User: How can a small protein grip a helical surface where exposed hydrocarbon lies among charged side chains? It has to cover the greasy parts without stranding charges away from water. My target is the histidine kinase domain of the sensor protein PfeS from Pseudomonas aeruginosa, and I have an 89-residue minibinder.

Target: TLSHELRTPLARLRIAHDSELPPEQLRQRLDREIGDMQRLLEDTLDLAWMDTERPQLPTEPVLALSVWEALRDDACFESGWDPARLPCRLGVDCRVEVHLDSLAQAMENLLRNAIRHSPEDGTVSLDGEREGDFWHLRLQDQGPGVAEDQLERIFLPYQRLDDSAGEGFGLGLAIARRAIELQGGRLWASNGKPGLCLHLWLPAAA

Starting binder: SISIYEFKKRRLEAYREVFSRMLRNSGDDDERARAREALFIIRVLFILASMRQILKRMRDNDDDGDDDDAERAEAEFSALLRRLAREIQ

Computed backbone of the complex, before any changes:
């Protein structure tokens, strides 16, 4: 059962909490254990959610840069990356009509994917441009990219690529694509030179 | 400024509303079981999210040298850990 699966990570968390590690090391160990539990539970919850008839969620004008800045701060805390590795070229004119929490979920999943596949000295950059009634955002990493015939398949649940030993895309990209589509947007991928580019097509706010 | 903790909290609250309605209204035993499990997950995720927010506060308190805030954060974390253990058992 799920409770049984949680007993081991709970035990590890309690042991870490009682340890004599220096404060910074202790906080990092605790955060890692909590993160592992969150990932297990979020995957399970997202599977349950995918089987449920989804309600339409209200949208609002959202400044895309504000969401990015929040995600960058959290990602740097979790990954240890210097913020200079996450450049952004969005202006304050990039306002999208979205459900804020769904956009944040989608972008978080995209960012974690990009960081996971990035080389040690790589960057993950965000830019965008207005295209009619939409904004076209691009999240570019500097990893290996994917084979051209796999670009659509990475959005299927639990997809693994041969060059991602022990790690794959899991549910993150599938969840992100569904979250964006529910808002009238589109999410797709292309290869850069180098890396993978994840494209978000989102309704512009007035 | 926008907090990632707030995004996750709001999302979990929306999911909780949907799964609570499902648990109350479904005549299907399998749907009720799925809803019950999802609601358990949501309770645990709220606790975990709060614990992670406290860890970020503890880092900031060490940088500022505020011992009273650090002591309060540690007590809050310990209380959440005990609650987490109760939920999982």

Advisor: All structures and binding effects here are computed rather than measured, so they may be mistaken. The binder uses three helices. Helix 1 runs from target L71 and A104 to W49, helix 2 lays hydrophobic side chains along target I34, L41 and L45, and helix 3 covers target L6, L10 and H17. Binder arginines and lysines pair with surrounding acids. Each mutant is compared with the reference, the best design so far, which is initially your starting sequence. Swaps always name binder residues.

User: Does R52Y/I88S tend to improve or spoil binding?

Advisor: It seems to do neither in the predictions, so the reference stays. In helix 2, R52 forms salt bridges with target D31 and E78, whereas tyrosine hydrogen-bonds to target D74 and leans on F77. In helix 3, the small serine gives up most of I88's contact with target L6 and L10. Gains and losses may offset each other.

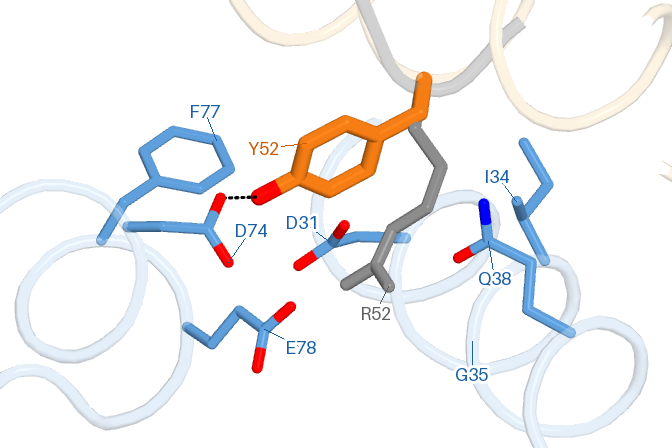
R52Y near target D31, D74, F77 and E78, with the old side chain gray, the new one orange and target residues blue. These views use one predicted model apiece and draw its polar contacts as dashes; the text goes by what most predictions agree on, which may be fewer bonds.

User: True or false: compared with the reference, M22Q/S78T changes binding very little.

Advisor: True, as modelled, and neither swap is kept. Glutamine in helix 1 only grazes target T52, which methionine rests against. Threonine in helix 3 replaces serine's hydrogen bond to target H17 with simple packing.

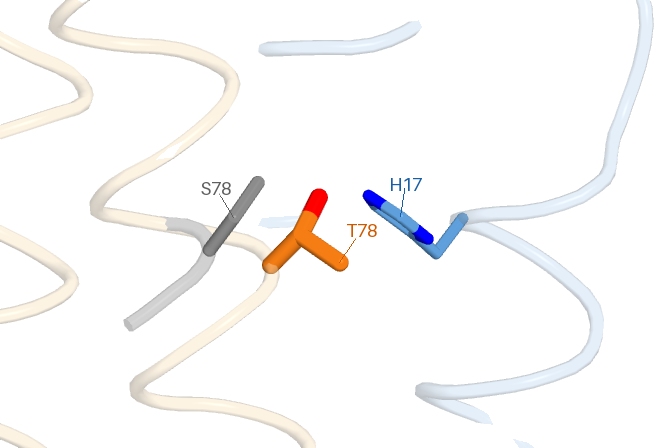
S78T beside target H17.

User: Is complex formation favoured or disfavoured by K56L/A85Y?

Advisor: Neither; predicted formation is unaffected, and the reference stands. Leucine in helix 2 loses K56's salt bridge to target D74 and its contact with F77. Tyrosine in helix 3 reaches target L10 and R14, which alanine hardly meets, but the pair brings no net benefit.

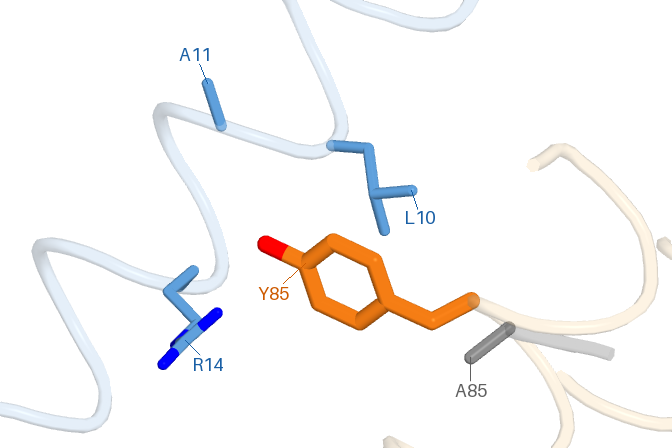
A85Y with target L10, A11 and R14.

User: Should I prioritize Y15I/A85V when choosing which binders to make?

Advisor: Yes, though predicted binding rises only slightly. This mutant becomes the reference. Isoleucine in helix 1 keeps tyrosine's contacts with target L45 and W49, while valine settles against target L10 and R14. Better hydrophobic fit is plausible, but neither swap can take the credit alone.

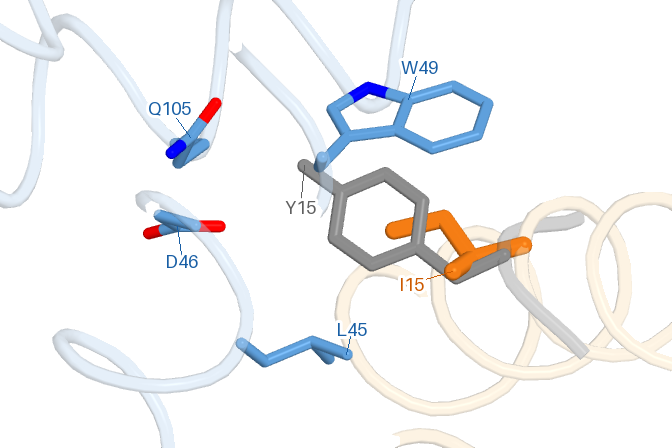
Y15I among target L45, D46, W49 and Q105.

User: Could K56H weaken the interaction?

Advisor: Unlikely; it is expected to stay similar, and the swap is left behind. Histidine, shorter and mostly neutral, still touches target F77 but loses the salt bridge to D74. That ion pair seems to contribute little, as is common where water competes for the charges.

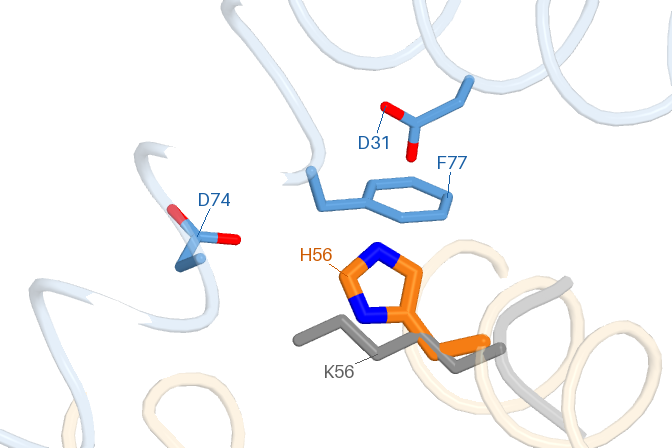
K56H near target D31, D74 and F77.

User: Can you tell me whether I4M tends to improve or spoil binding?

Advisor: It tends to improve predicted binding, and it joins the reference. Near the start of helix 1, isoleucine touches target L71 and D74. Methionine keeps both and also reaches target A70, A104 and E108. Its longer, unbranched chain probably fills the space between these helical segments better.

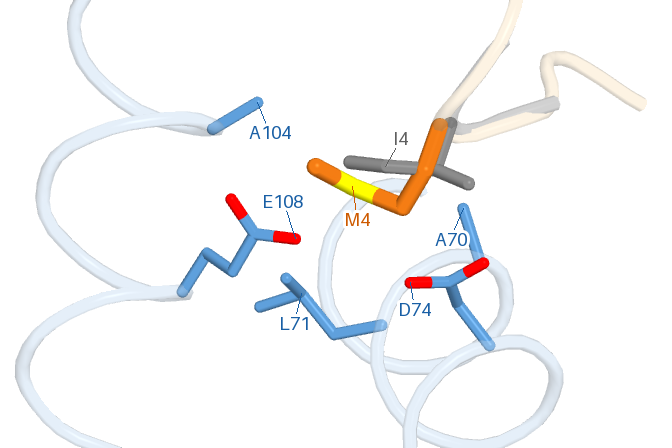
I4M with target A70, L71, D74, A104 and E108.

User: True or false: M4R/I15Y makes very little difference to binding.

Advisor: False; modelled binding deteriorates, so the reference holds. Arginine loses methionine's packing and merely brushes target D74, E78 and E108, despite their opposite charge. Binder F7 also comes away from target L100 and A104. Tyrosine retains target L45 and W49 and adds a hydrogen bond to D46. Lost hydrophobic packing around binder position 4 is a likely cause, although the swaps are not separated.

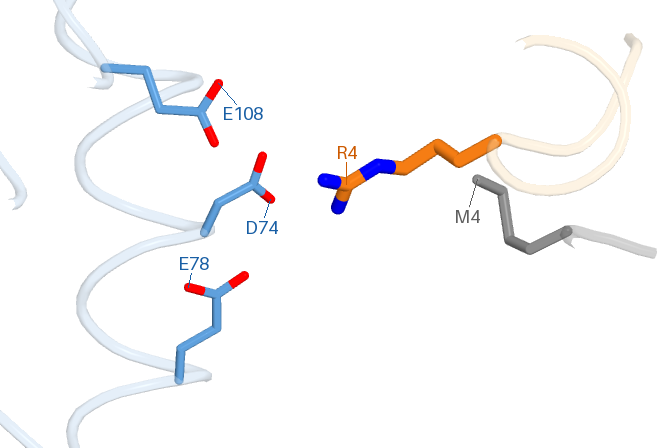
M4R near target D74, E78 and E108, with the old binder laid onto the new pose.

User: Does V18I/M22N favour or disfavour the complex?

Advisor: Neither, by prediction, and the reference is unchanged. Both swaps sit in helix 1. Isoleucine keeps valine's contact with target W49 and extends to P55, while asparagine, like methionine in this reference, only skims target T52.

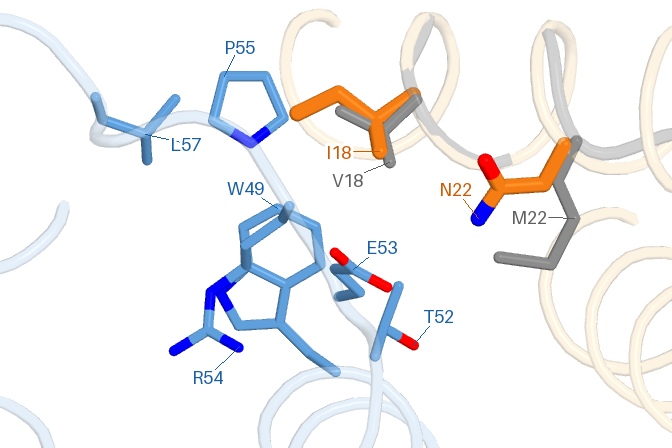
V18I/M22N alongside target W49, T52, E53 and P55.

User: Should I give I15M/M58E priority?

Advisor: Yes; computed binding rises, making this the new reference. Methionine touches the same target L45 and W49 as isoleucine, and binder position 58 in helix 2 scarcely meets target R27 before or after. The contacts do not explain the gain. A more adaptable fit at 15 or longer-range attraction between the glutamate and target R27 are both possible.

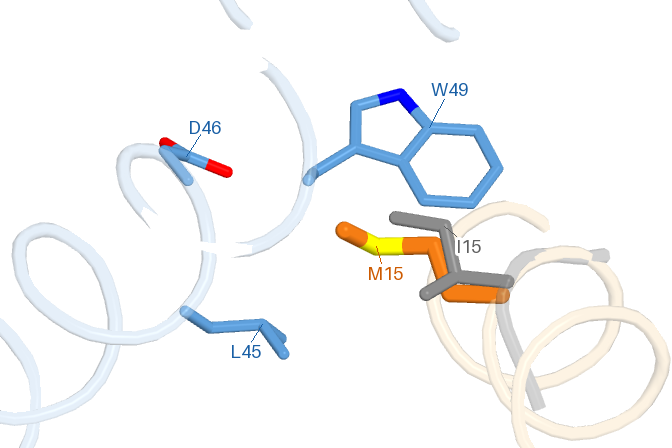
I15M with target L45, D46 and W49.

User: Could R34A/E37R weaken the interaction?

Advisor: Probably not; it is predicted to stay similar, and neither helix 2 swap is adopted. Binder position 34 has no lasting target contact with either side chain. Arginine at 37 loses glutamate's contact with target L2, apparently at little cost.

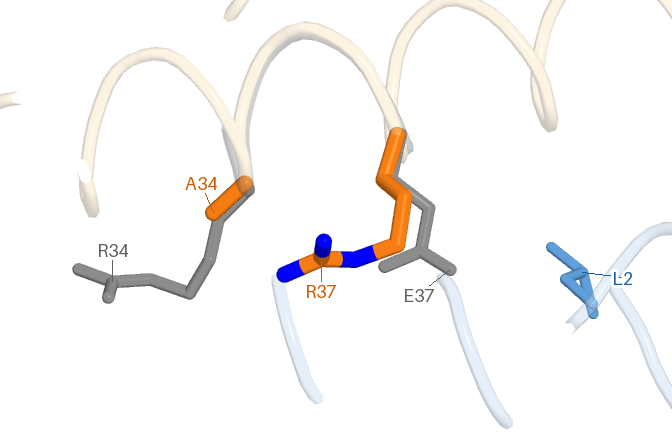
R34A/E37R shown with target L2.

User: Does A14R/K56H tend to improve binding or spoil it?

Advisor: It is predicted to spoil it badly, so the reference remains. In helix 1, arginine forms a salt bridge with target D101 where alanine has no steady partner. Histidine 56 meets target D31 in place of lysine's D73 and F77, and binder M4 loses target A70, L71 and A104. This suggests that the whole binder shifts, sacrificing more than the new ion pair supplies.

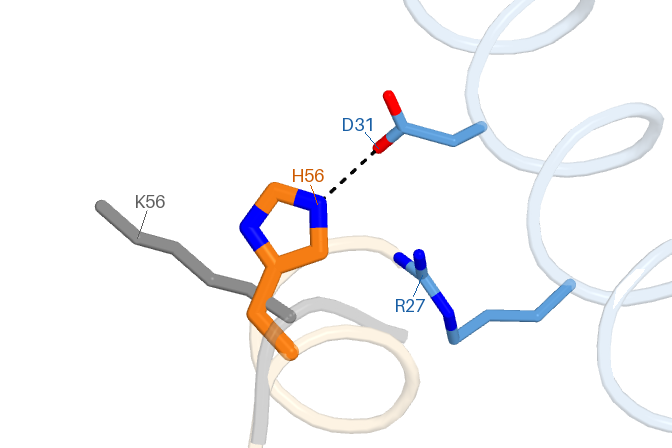
K56H near target R27 and D31, with the old binder laid onto the new pose.

User: True or false: I41M/I54V leaves binding much as it is.

Advisor: True in the model, so both helix 2 swaps are set aside. Methionine covers the same target L2, L41, T44 and L45 as isoleucine, so its extra reach finds nothing new. Binder position 54 makes no consistent target contact either way.

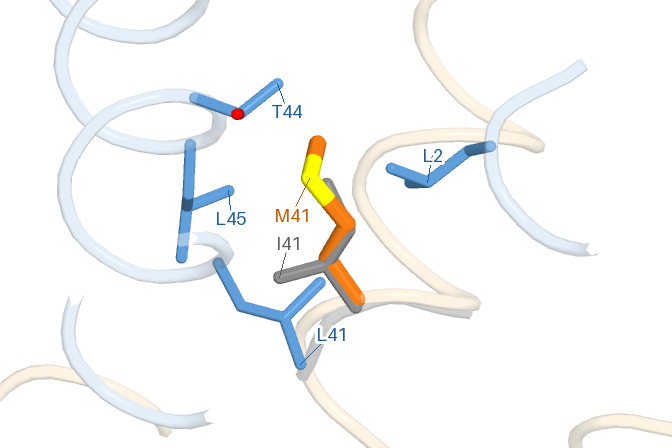
I41M among target L2, L41, T44 and L45.

User: Is complex formation favoured or disfavoured by R52K/R59E?

Advisor: Disfavoured, according to the predictions, and the mutant is dropped. Lysine keeps R52's links to target D31 and Q38 but loses E78. Further along helix 2, glutamate loses R59's contact with target F77 and sits near target E24, another negative charge. Either the missing bridge or the repulsion could matter, and binder M4 also loses some packing.

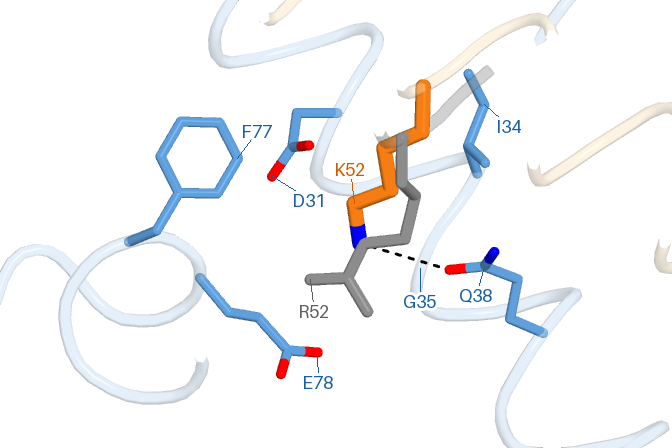
R52K with target D31, Q38, F77 and E78.

User: Should I prioritize A14R by itself?

Advisor: No; predicted binding falls, and the reference keeps alanine. Here arginine lies against target L57 without bridging to D101, and binder R11 loses its own contact with target D101. Another positive charge close to binder R10 and R11 may unsettle them. The fall is smaller than with A14R/K56H, suggesting that histidine adds to the damage in that pair.

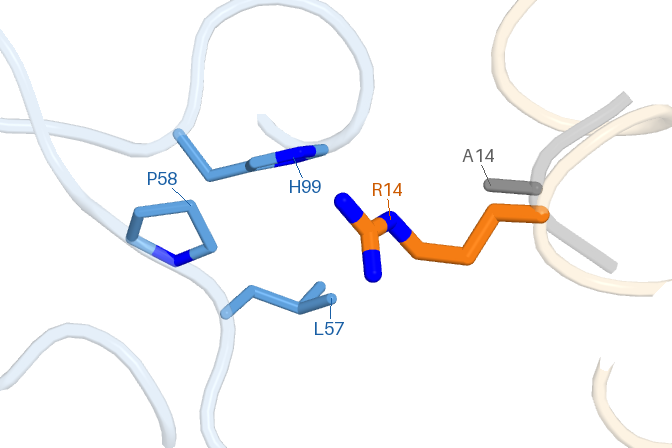
A14R beside target L57, P58 and H99.

User: Could I2T/R52Y weaken the interaction?

Advisor: Yes, it is expected to weaken it greatly, and the reference stays. Binder position 2, in the opening loop, only grazes target A70 either way. Tyrosine abandons R52's bonds to target D31, E78 and Q38 for D74 and F77. Yet R52Y/I88S makes a similar trade harmlessly in the starting design, so that loss is an incomplete explanation. The accompanying swap or the changed background may matter.

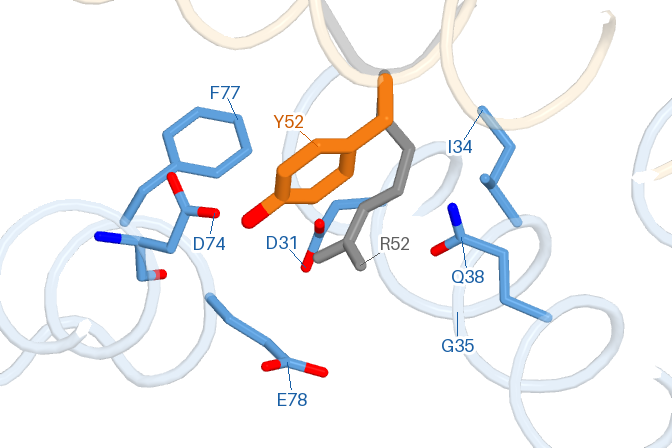
R52Y among target D31, Q38, D74, F77 and E78.

User: Would S3T/A14E tend to improve or spoil binding?

Advisor: Neither, as computed, so it is not carried forward. Threonine in the opening loop stays at the fringe of target A70, like serine. Glutamate gains a hydrogen bond to target H99. Binder position 14 thus has room for more than alanine, which points to arginine's charge or length as its problem.

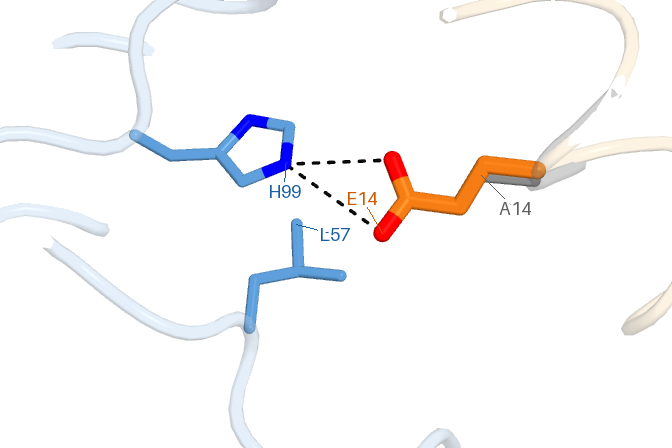
A14E with target L57 and H99.

User: True or false: L55F/K56M changes binding very little.

Advisor: True, the predictions say, and the reference holds. In helix 2, phenylalanine keeps leucine's contacts with target R27, L30 and D31 and adds F77. Methionine also touches target F77 but cannot make lysine's salt bridge to D73. Binder R59 picks up that acid, perhaps compensating.

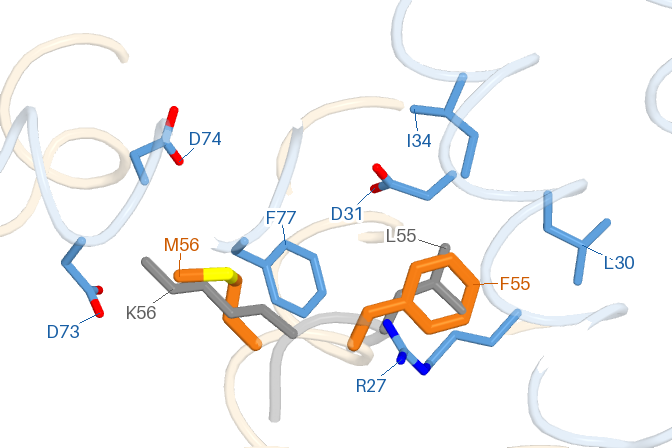
L55F/K56M near target R27, L30, D31, D73 and F77.

User: Is the complex favoured or disfavoured by F40Y/L55K?

Advisor: Neither; modelled binding is about the same, and these helix 2 swaps are not kept. Tyrosine retains F40's contact with target L2 but loses L6. Lysine retains L55's contact with target L30, presumably through its hydrocarbon stem, but loses R27 and D31.

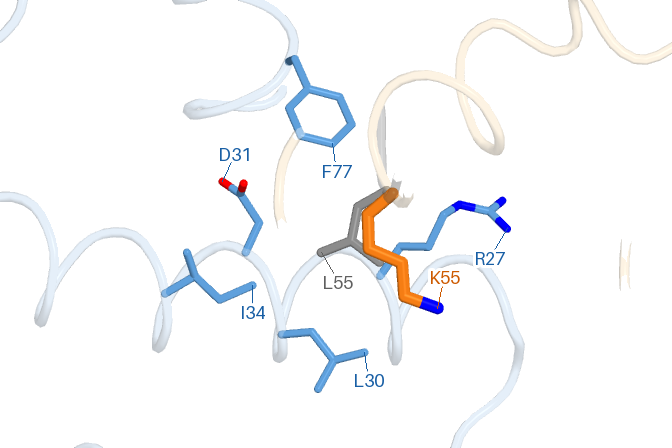
L55K with target R27, L30, D31, I34 and F77.

User: Which design is best overall?

Advisor: The one carrying I4M/Y15M/M58E/A85V relative to the start. It is predicted to bind far better than the starting binder, and its interface is modelled with confidence.

Final binder: SISMYEFKKRRLEAMREVFSRMLRNSGDDDERARAREALFIIRVLFILASMRQILKRERDNDDDGDDDDAERAEAEFSALLRRLVREIQ

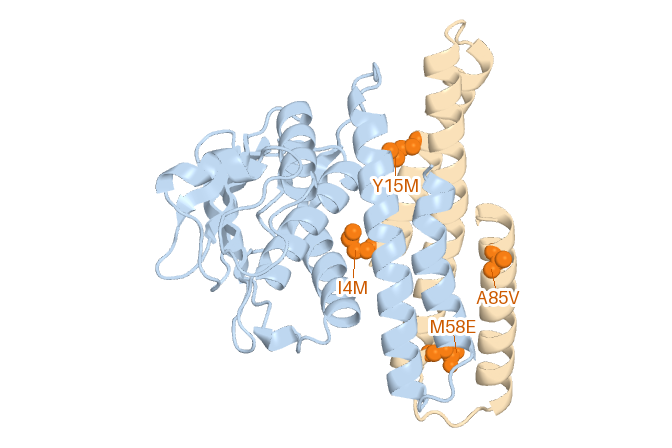
The whole final complex, with the target pale blue, the binder pale orange and side chains that differ from the start as orange spheres.

User: What does this target want from a binder?

Advisor: The predictions favour broad hydrophobic coverage bordered by positive charges. The clearest preference is for a long, flexible, nonpolar side chain at binder position 4, reaching target A70, L71 and A104, with binder F7 alongside. Methionine at 15 against target L45 and W49, glutamate at 58 and valine at 85 belong to favoured pairs, so their individual worth is uncertain.

Binder I41, L45 and L48 cover the target helix from I34 to L45, and binder F77, L81 and L84 extend that nonpolar surface, though their importance is inferred mainly from contacts. Around them, binder K8, R10, R11 and R52 pair with target acids. In the final design, arginine is the safest choice at 52, where it spans target D31 and E78, and at 59.

Binder positions 22, 55 and 56 tolerate several side chains, although a swap that is harmless in one setting can be part of a damaging pair in another. The predictions argue against arginine at 14 and, on evidence from paired swaps, against arginine at 4 and glutamate at 59. Above all, they disfavour changes that pull the start of helix 1 off its hydrophobic patch, even when a new salt bridge forms elsewhere.